The target is the bacterial heme-degrading monooxygenase HmoA.

Target sequence: MIHIWATVEIGDLEKFVGVFATAGARARRQHGSRSSRVFAVPGDPSQVRVLFEWDSREAFEGFLNDPEVRATMQSSGTVGRPDFLFLDALADLPG

Starting minibinder sequence: SLSLAERFFKVYLAVVAGDKGWKKQLEKEIKKFKKEYKDNPKKRIFLTSIKQFFKYIDKKVKEGVTDIDSEEEFEILKNAEKILSQ

Every structure and every effect on binding described here is predicted by computation rather than measured.

## Variant 1: E75P

The replacement E75P, in helix 4 of the binder, is predicted to be tolerated, ranking about level with the starting design. Glu75 only grazes the target's Arg29, whereas proline rests against it, and the binder's Asn79 gains a hydrogen bond to the backbone of target Ala21. Proline tends to strain a helix, which may offset these added contacts. The starting design remains the running best.

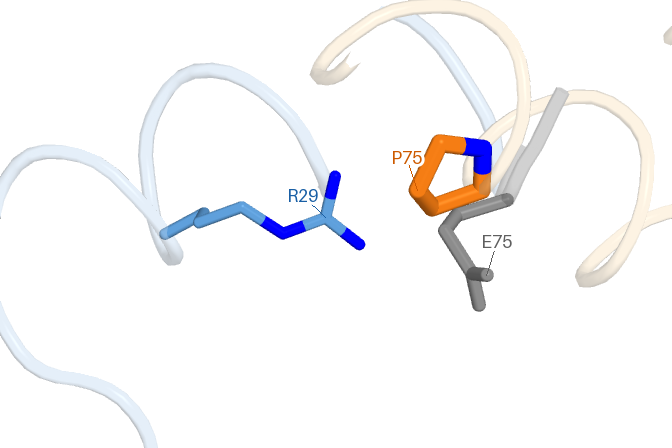
Close-up of E75P, with the old side chain in gray, the new one in orange and the target's Arg29 in blue. Here and below, any dashes link polar atoms that lie close in one sampled model; a bond that most other predictions lack is treated as absent in the text.

## Variant 2: I76F

At the next position, I76F is predicted to be severely damaging. The binder's Ile76 lies against Thr22 and Arg26 of the target, and with phenylalanine there the complex has no reliable modelled arrangement. Both side chains are hydrophobic, so the ring's size or shape is the likely difficulty. Ile76 stays.

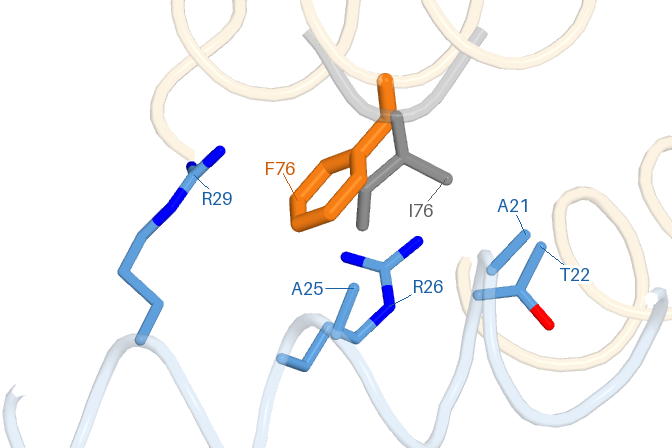
I76F with target residues Ala21, Thr22, Ala25, Arg26 and Arg29.

## Variant 3: E73M

For E73M, also in helix 4, the prediction is strongly damaging. The binder's Glu73 forms a salt bridge with the target's Arg26, while the methionine variant cannot be placed on the target with confidence. Methionine has length but no charge, which suggests that the ionic pairing helps hold the binder in position. The replacement is dropped.

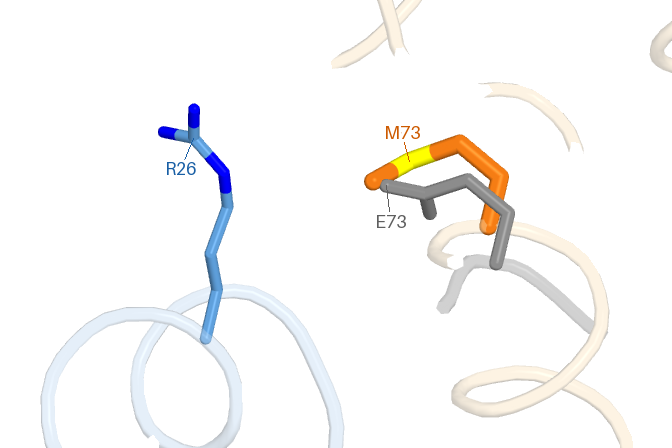
E73M beside the target's Arg26.

## Variant 4: Y56F

Y56F, in binder helix 3, is predicted to be tolerated, with no clear gain or loss. Tyrosine and phenylalanine both lean on the target's Arg26. They differ only by a hydroxyl group, so that group appears to contribute little here. The running best keeps Tyr56.

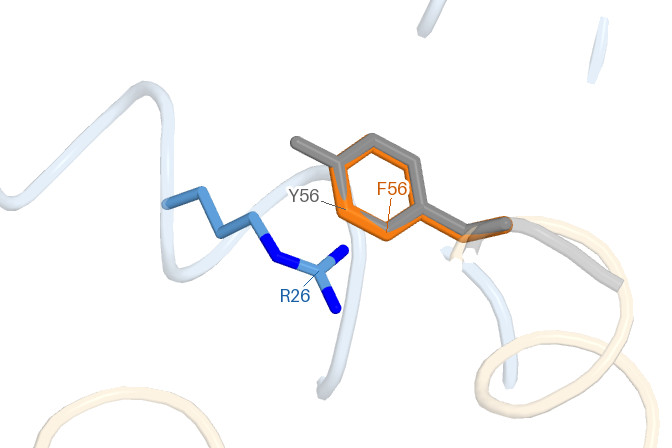
Y56F beside the target's Arg26.

## Variant 5: I45H

Earlier in helix 3, I45H is predicted to be damaging. The binder's Ile45 contacts target Glu14 and Val17, and histidine leaves the binding geometry uncertain. A polar ring is probably a poorer partner for the methyl groups of valine than an aliphatic side chain is. Ile45 is retained.

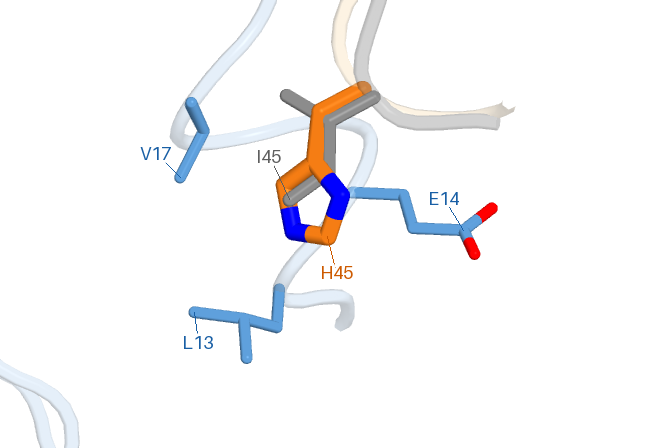
I45H with Leu13, Glu14 and Val17 of the target.

## Variant 6: I76Y

The replacement I76Y is predicted to be highly damaging. Where the binder's Ile76 fits against target Thr22 and Arg26, tyrosine yields no dependable model of the complex. The result echoes phenylalanine and strengthens the inference that an aromatic ring does not fit here, with or without a hydroxyl. The starting design is still the running best.

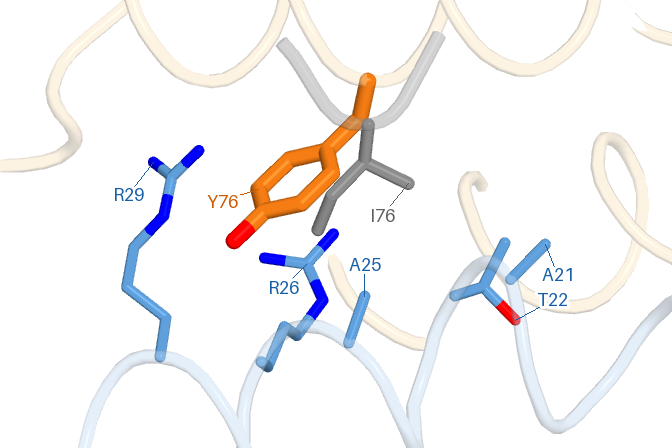
I76Y among target residues Ala21, Thr22, Ala25, Arg26 and Arg29.

## Variant 7: E72H

E72H, in binder helix 4, is predicted to be strongly advantageous. Glu72 makes only glancing contact with the target's Arg26 and Arg29. Histidine settles against both and forms a hydrogen bond with Arg29.

Glutamate might seem the natural partner for arginines, but an opposite charge does not guarantee a close fit. Histidine offers a flat surface for an arginine to lie on and a ring nitrogen that can accept a hydrogen bond, a combination that plausibly explains the gain. This variant becomes the running best.

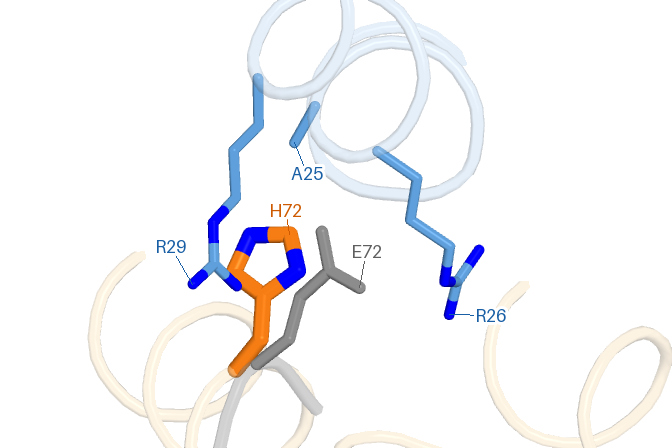
E72H with the target's Ala25, Arg26 and Arg29.

## Variant 8: S49V

Added to the His72 design, S49V in helix 3 is predicted to be advantageous by a wide margin. The binder's Ser49 scarcely reaches target Gly18, Ala21 and Thr22, whereas valine sits snugly against Ala21. Nearby, the binder's Thr48 loses its contact with target Gly18.

Glycine and alanine leave a low, largely nonpolar patch on a helix. Valine probably covers this patch better than the small, polar serine does, enough to outweigh the lost contact. The running best now carries E72H+S49V.

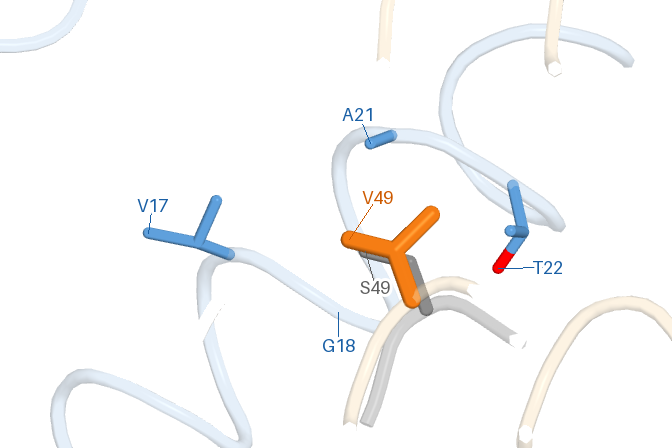
S49V with target residues Val17, Gly18, Ala21 and Thr22.

## Variant 9: I76K

A severely damaging effect is predicted for I76K. In the running best, the binder's Ile76 nestles among Thr22, Ala25 and Arg26 of the target; with lysine, no convincing complex emerges. Lysine gives up the branched hydrophobic shape and would bring a positive charge near the target's arginine, and either could be responsible. It is not carried forward.

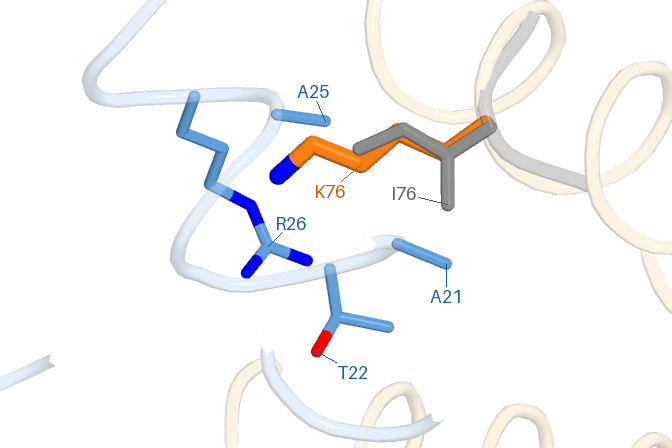
I76K laid onto the earlier design's pose, with target Ala21, Thr22, Ala25 and Arg26.

## Variant 10: T48H

In helix 3, T48H is predicted to be tolerated, leaving the ranking essentially unchanged. Histidine touches the target's Glu14 just as threonine does, and the binder's Gln52 picks up a contact with target Val19. The position seems to have room for a larger side chain, but the added contact brings no evident benefit. Thr48 stays in the running best.

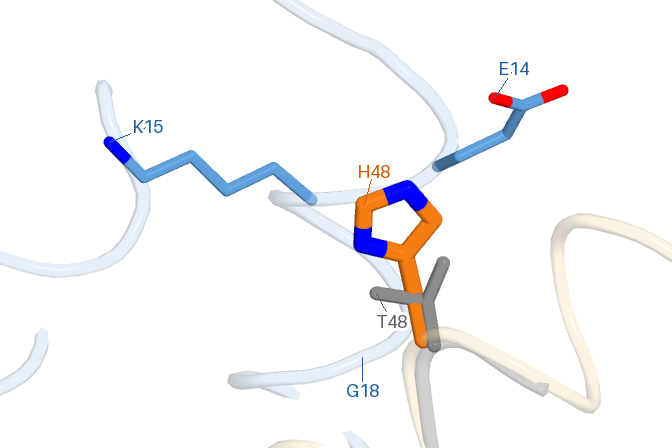
T48H with the target's Glu14, Lys15 and Gly18.

## Variant 11: Y56D

Y56D is predicted to be advantageous. The binder's Tyr56 rests on target Arg26, and aspartate keeps that contact while adding a salt bridge. Elsewhere in helix 3, binder Val49 gains contact with target Val17, and binder Ile45 loses contact with target Glu14.

The target's Arg26 now pairs with acids from both binder helices, Asp56 and Glu73. Since phenylalanine at binder position 56 makes little difference, the new charge is the likeliest source of the gain. The running best becomes E72H+S49V+Y56D.

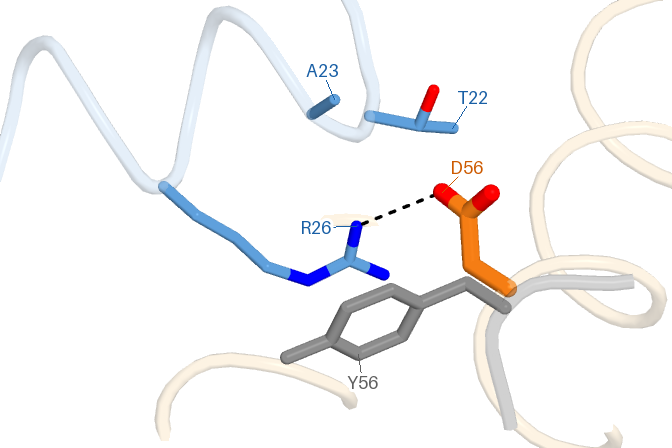
Y56D with target residues Thr22, Ala23 and Arg26.

## Variant 12: F53R

The helix 3 replacement F53R is predicted to be very damaging. The binder's Phe53 only brushes target Thr22 and Arg26, yet the arginine variant has no trustworthy placement on the target. Such light contacts do not explain so large a loss. Phenylalanine may support the binder's own fold, or the new charge may repel the target's Arg26. Phe53 is kept.

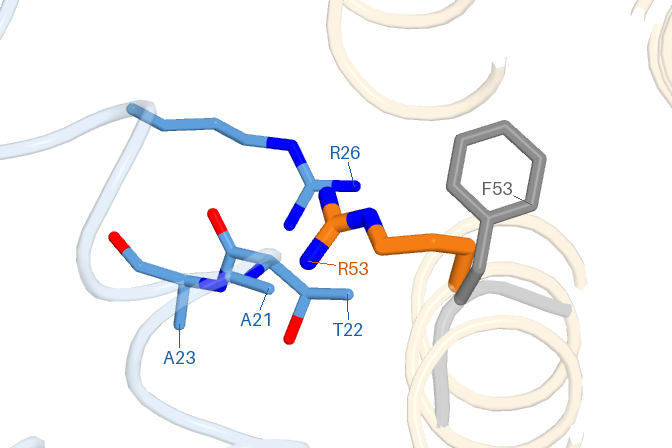
F53R laid onto the earlier design's pose, with target Ala21, Thr22, Ala23 and Arg26.

## Variant 13: R44I

R44I, near the start of helix 3, is predicted to be tolerated and ranks alongside the running best. The binder's Arg44 both touches the target's Glu14 and forms a salt bridge with it; isoleucine preserves only the touch. This bridge appears to be worth little, perhaps because water competes well for both charges. With nothing gained, Arg44 remains.

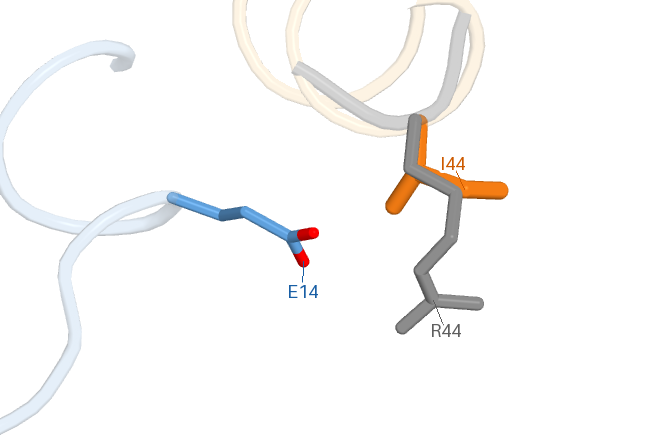
R44I beside the target's Glu14.

## Variant 14: I45M

The replacement I45M is likewise predicted to be tolerated, without an advantage. In the running best, the binder's Ile45 meets target Val17, and the longer methionine also reaches target Leu13. Set beside the histidine result, this suggests that nonpolar character matters more here than exact shape or reach. The running best is unchanged.

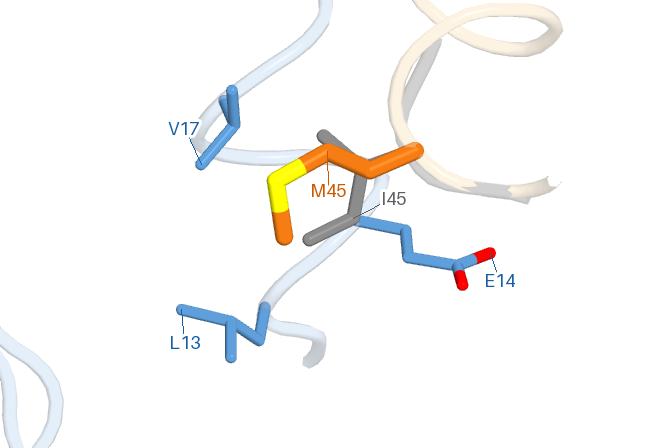
I45M with the target's Leu13, Glu14 and Val17.

## Variant 15: E73Q

E73Q is predicted to be strongly damaging. The salt bridge from binder Glu73 to target Arg26 gives way to a hydrogen bond. Glutamine has nearly the size and shape of glutamate, so this comparison comes close to isolating the charge, and it implies that a neutral hydrogen bond is no substitute. Glu73 is retained.

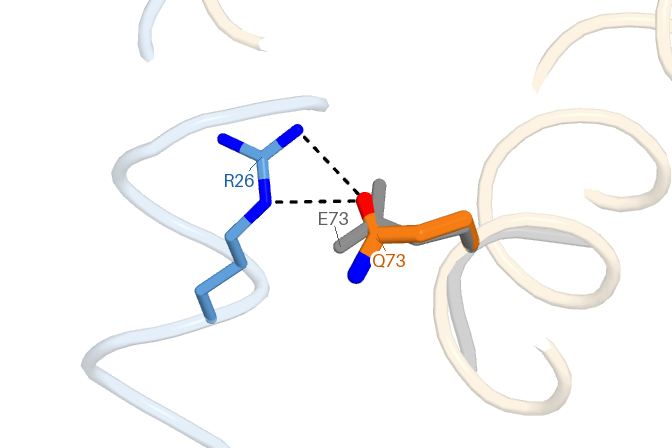
E73Q beside the target's Arg26.

## Variant 16: I76V

The predicted effect of I76V is severely damaging. The binder's Ile76 presses against target Ala25 and Arg26, whereas valine contacts target Thr22 instead. The binder's Lys60 also ends up near the like charge of target Arg26. Valine is only a carbon smaller, so the fit seems exacting, though the lost packing and the possible repulsion cannot be separated. The running best keeps isoleucine.

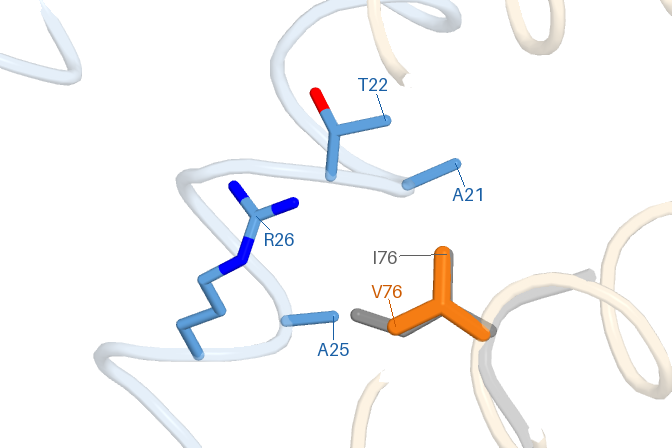
I76V with target residues Ala21, Thr22, Ala25 and Arg26.

## Variant 17: R44A

R44A is predicted to be tolerated, with no appreciable change. Alanine gives up the salt bridge from binder Arg44 to target Glu14 and hardly touches that residue. Together with the isoleucine variant, this indicates that neither charge nor bulk matters much at binder position 44. The replacement is not carried forward.

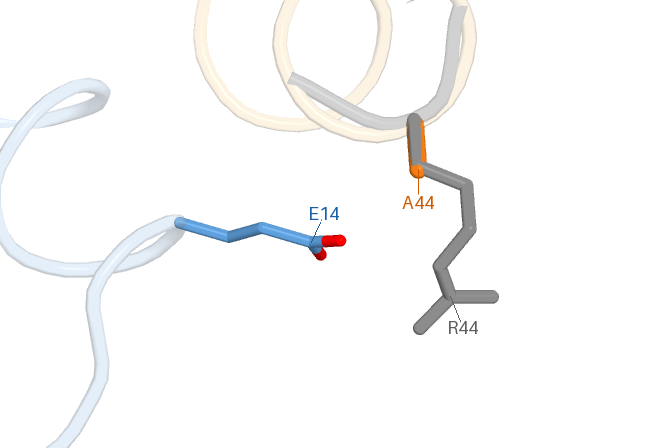
R44A beside the target's Glu14.

## Variant 18: E73F

E73F is predicted to be highly damaging. Phenylalanine loses the salt bridge made by binder Glu73 and only skims the target's Arg26. The binder's Ile76 also loses its contacts with target Ala25 and Arg26, and binder Val49 its contact with target Val17.

Hydrogen bonds absent from the running best appear between binder Asp56 and target Thr22 and between binder His72 and target Arg29. They apparently cannot make up for the lost charge and packing, and Glu73 stays.

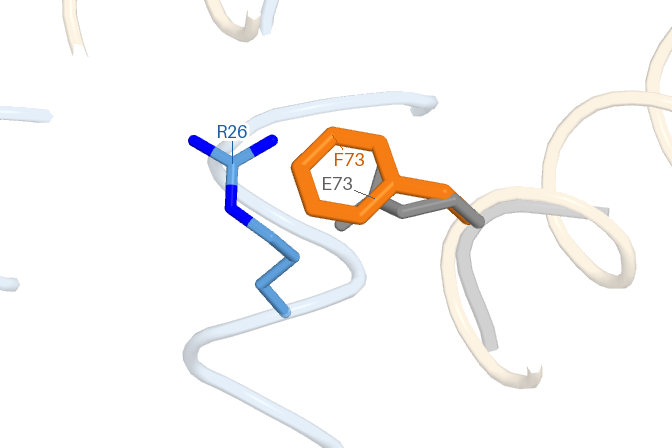
E73F beside the target's Arg26.

## The overall best design

The best design carries S49V+Y56D+E72H, a combination predicted to be strongly advantageous relative to the start, and its interface is modelled with confidence.

Final sequence: SLSLAERFFKVYLAVVAGDKGWKKQLEKEIKKFKKEYKDNPKKRIFLTVIKQFFKDIDKKVKEGVTDIDSEHEFEILKNAEKILSQ

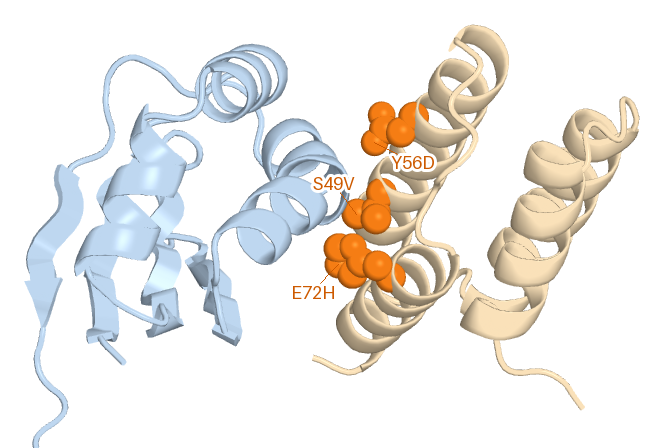
The whole final complex, with the target in pale blue, the binder in pale orange and the side chains that differ from the start as orange spheres.

## What HmoA wants from a binder

The predictions favor a binder that surrounds the target's Arg26 with negative charge and close packing. Binder Glu73 is central, since methionine, glutamine and phenylalanine all fare far worse, and aspartate at position 56 adds a useful salt bridge. Histidine is preferred to glutamate at binder position 72, where it lies against target Arg26 and Arg29, although its hydrogen bond is absent from the final model. There, target Arg29 forms a salt bridge with binder Glu75.

Beside this charged center, the predictions favor well-fitted nonpolar side chains. Binder position 76 calls for isoleucine against target Ala25 and Arg26, position 49 for valine over target Val17 and Ala21, and position 45 for isoleucine or methionine against target Val17. Binder positions 44 and 48, facing target Glu14, are more permissive.

The changes to avoid in the binder, according to the predictions, are neutralizing Glu73, exchanging Ile76 for an aromatic, a lysine or even a valine, putting histidine at position 45, and replacing Phe53 with arginine.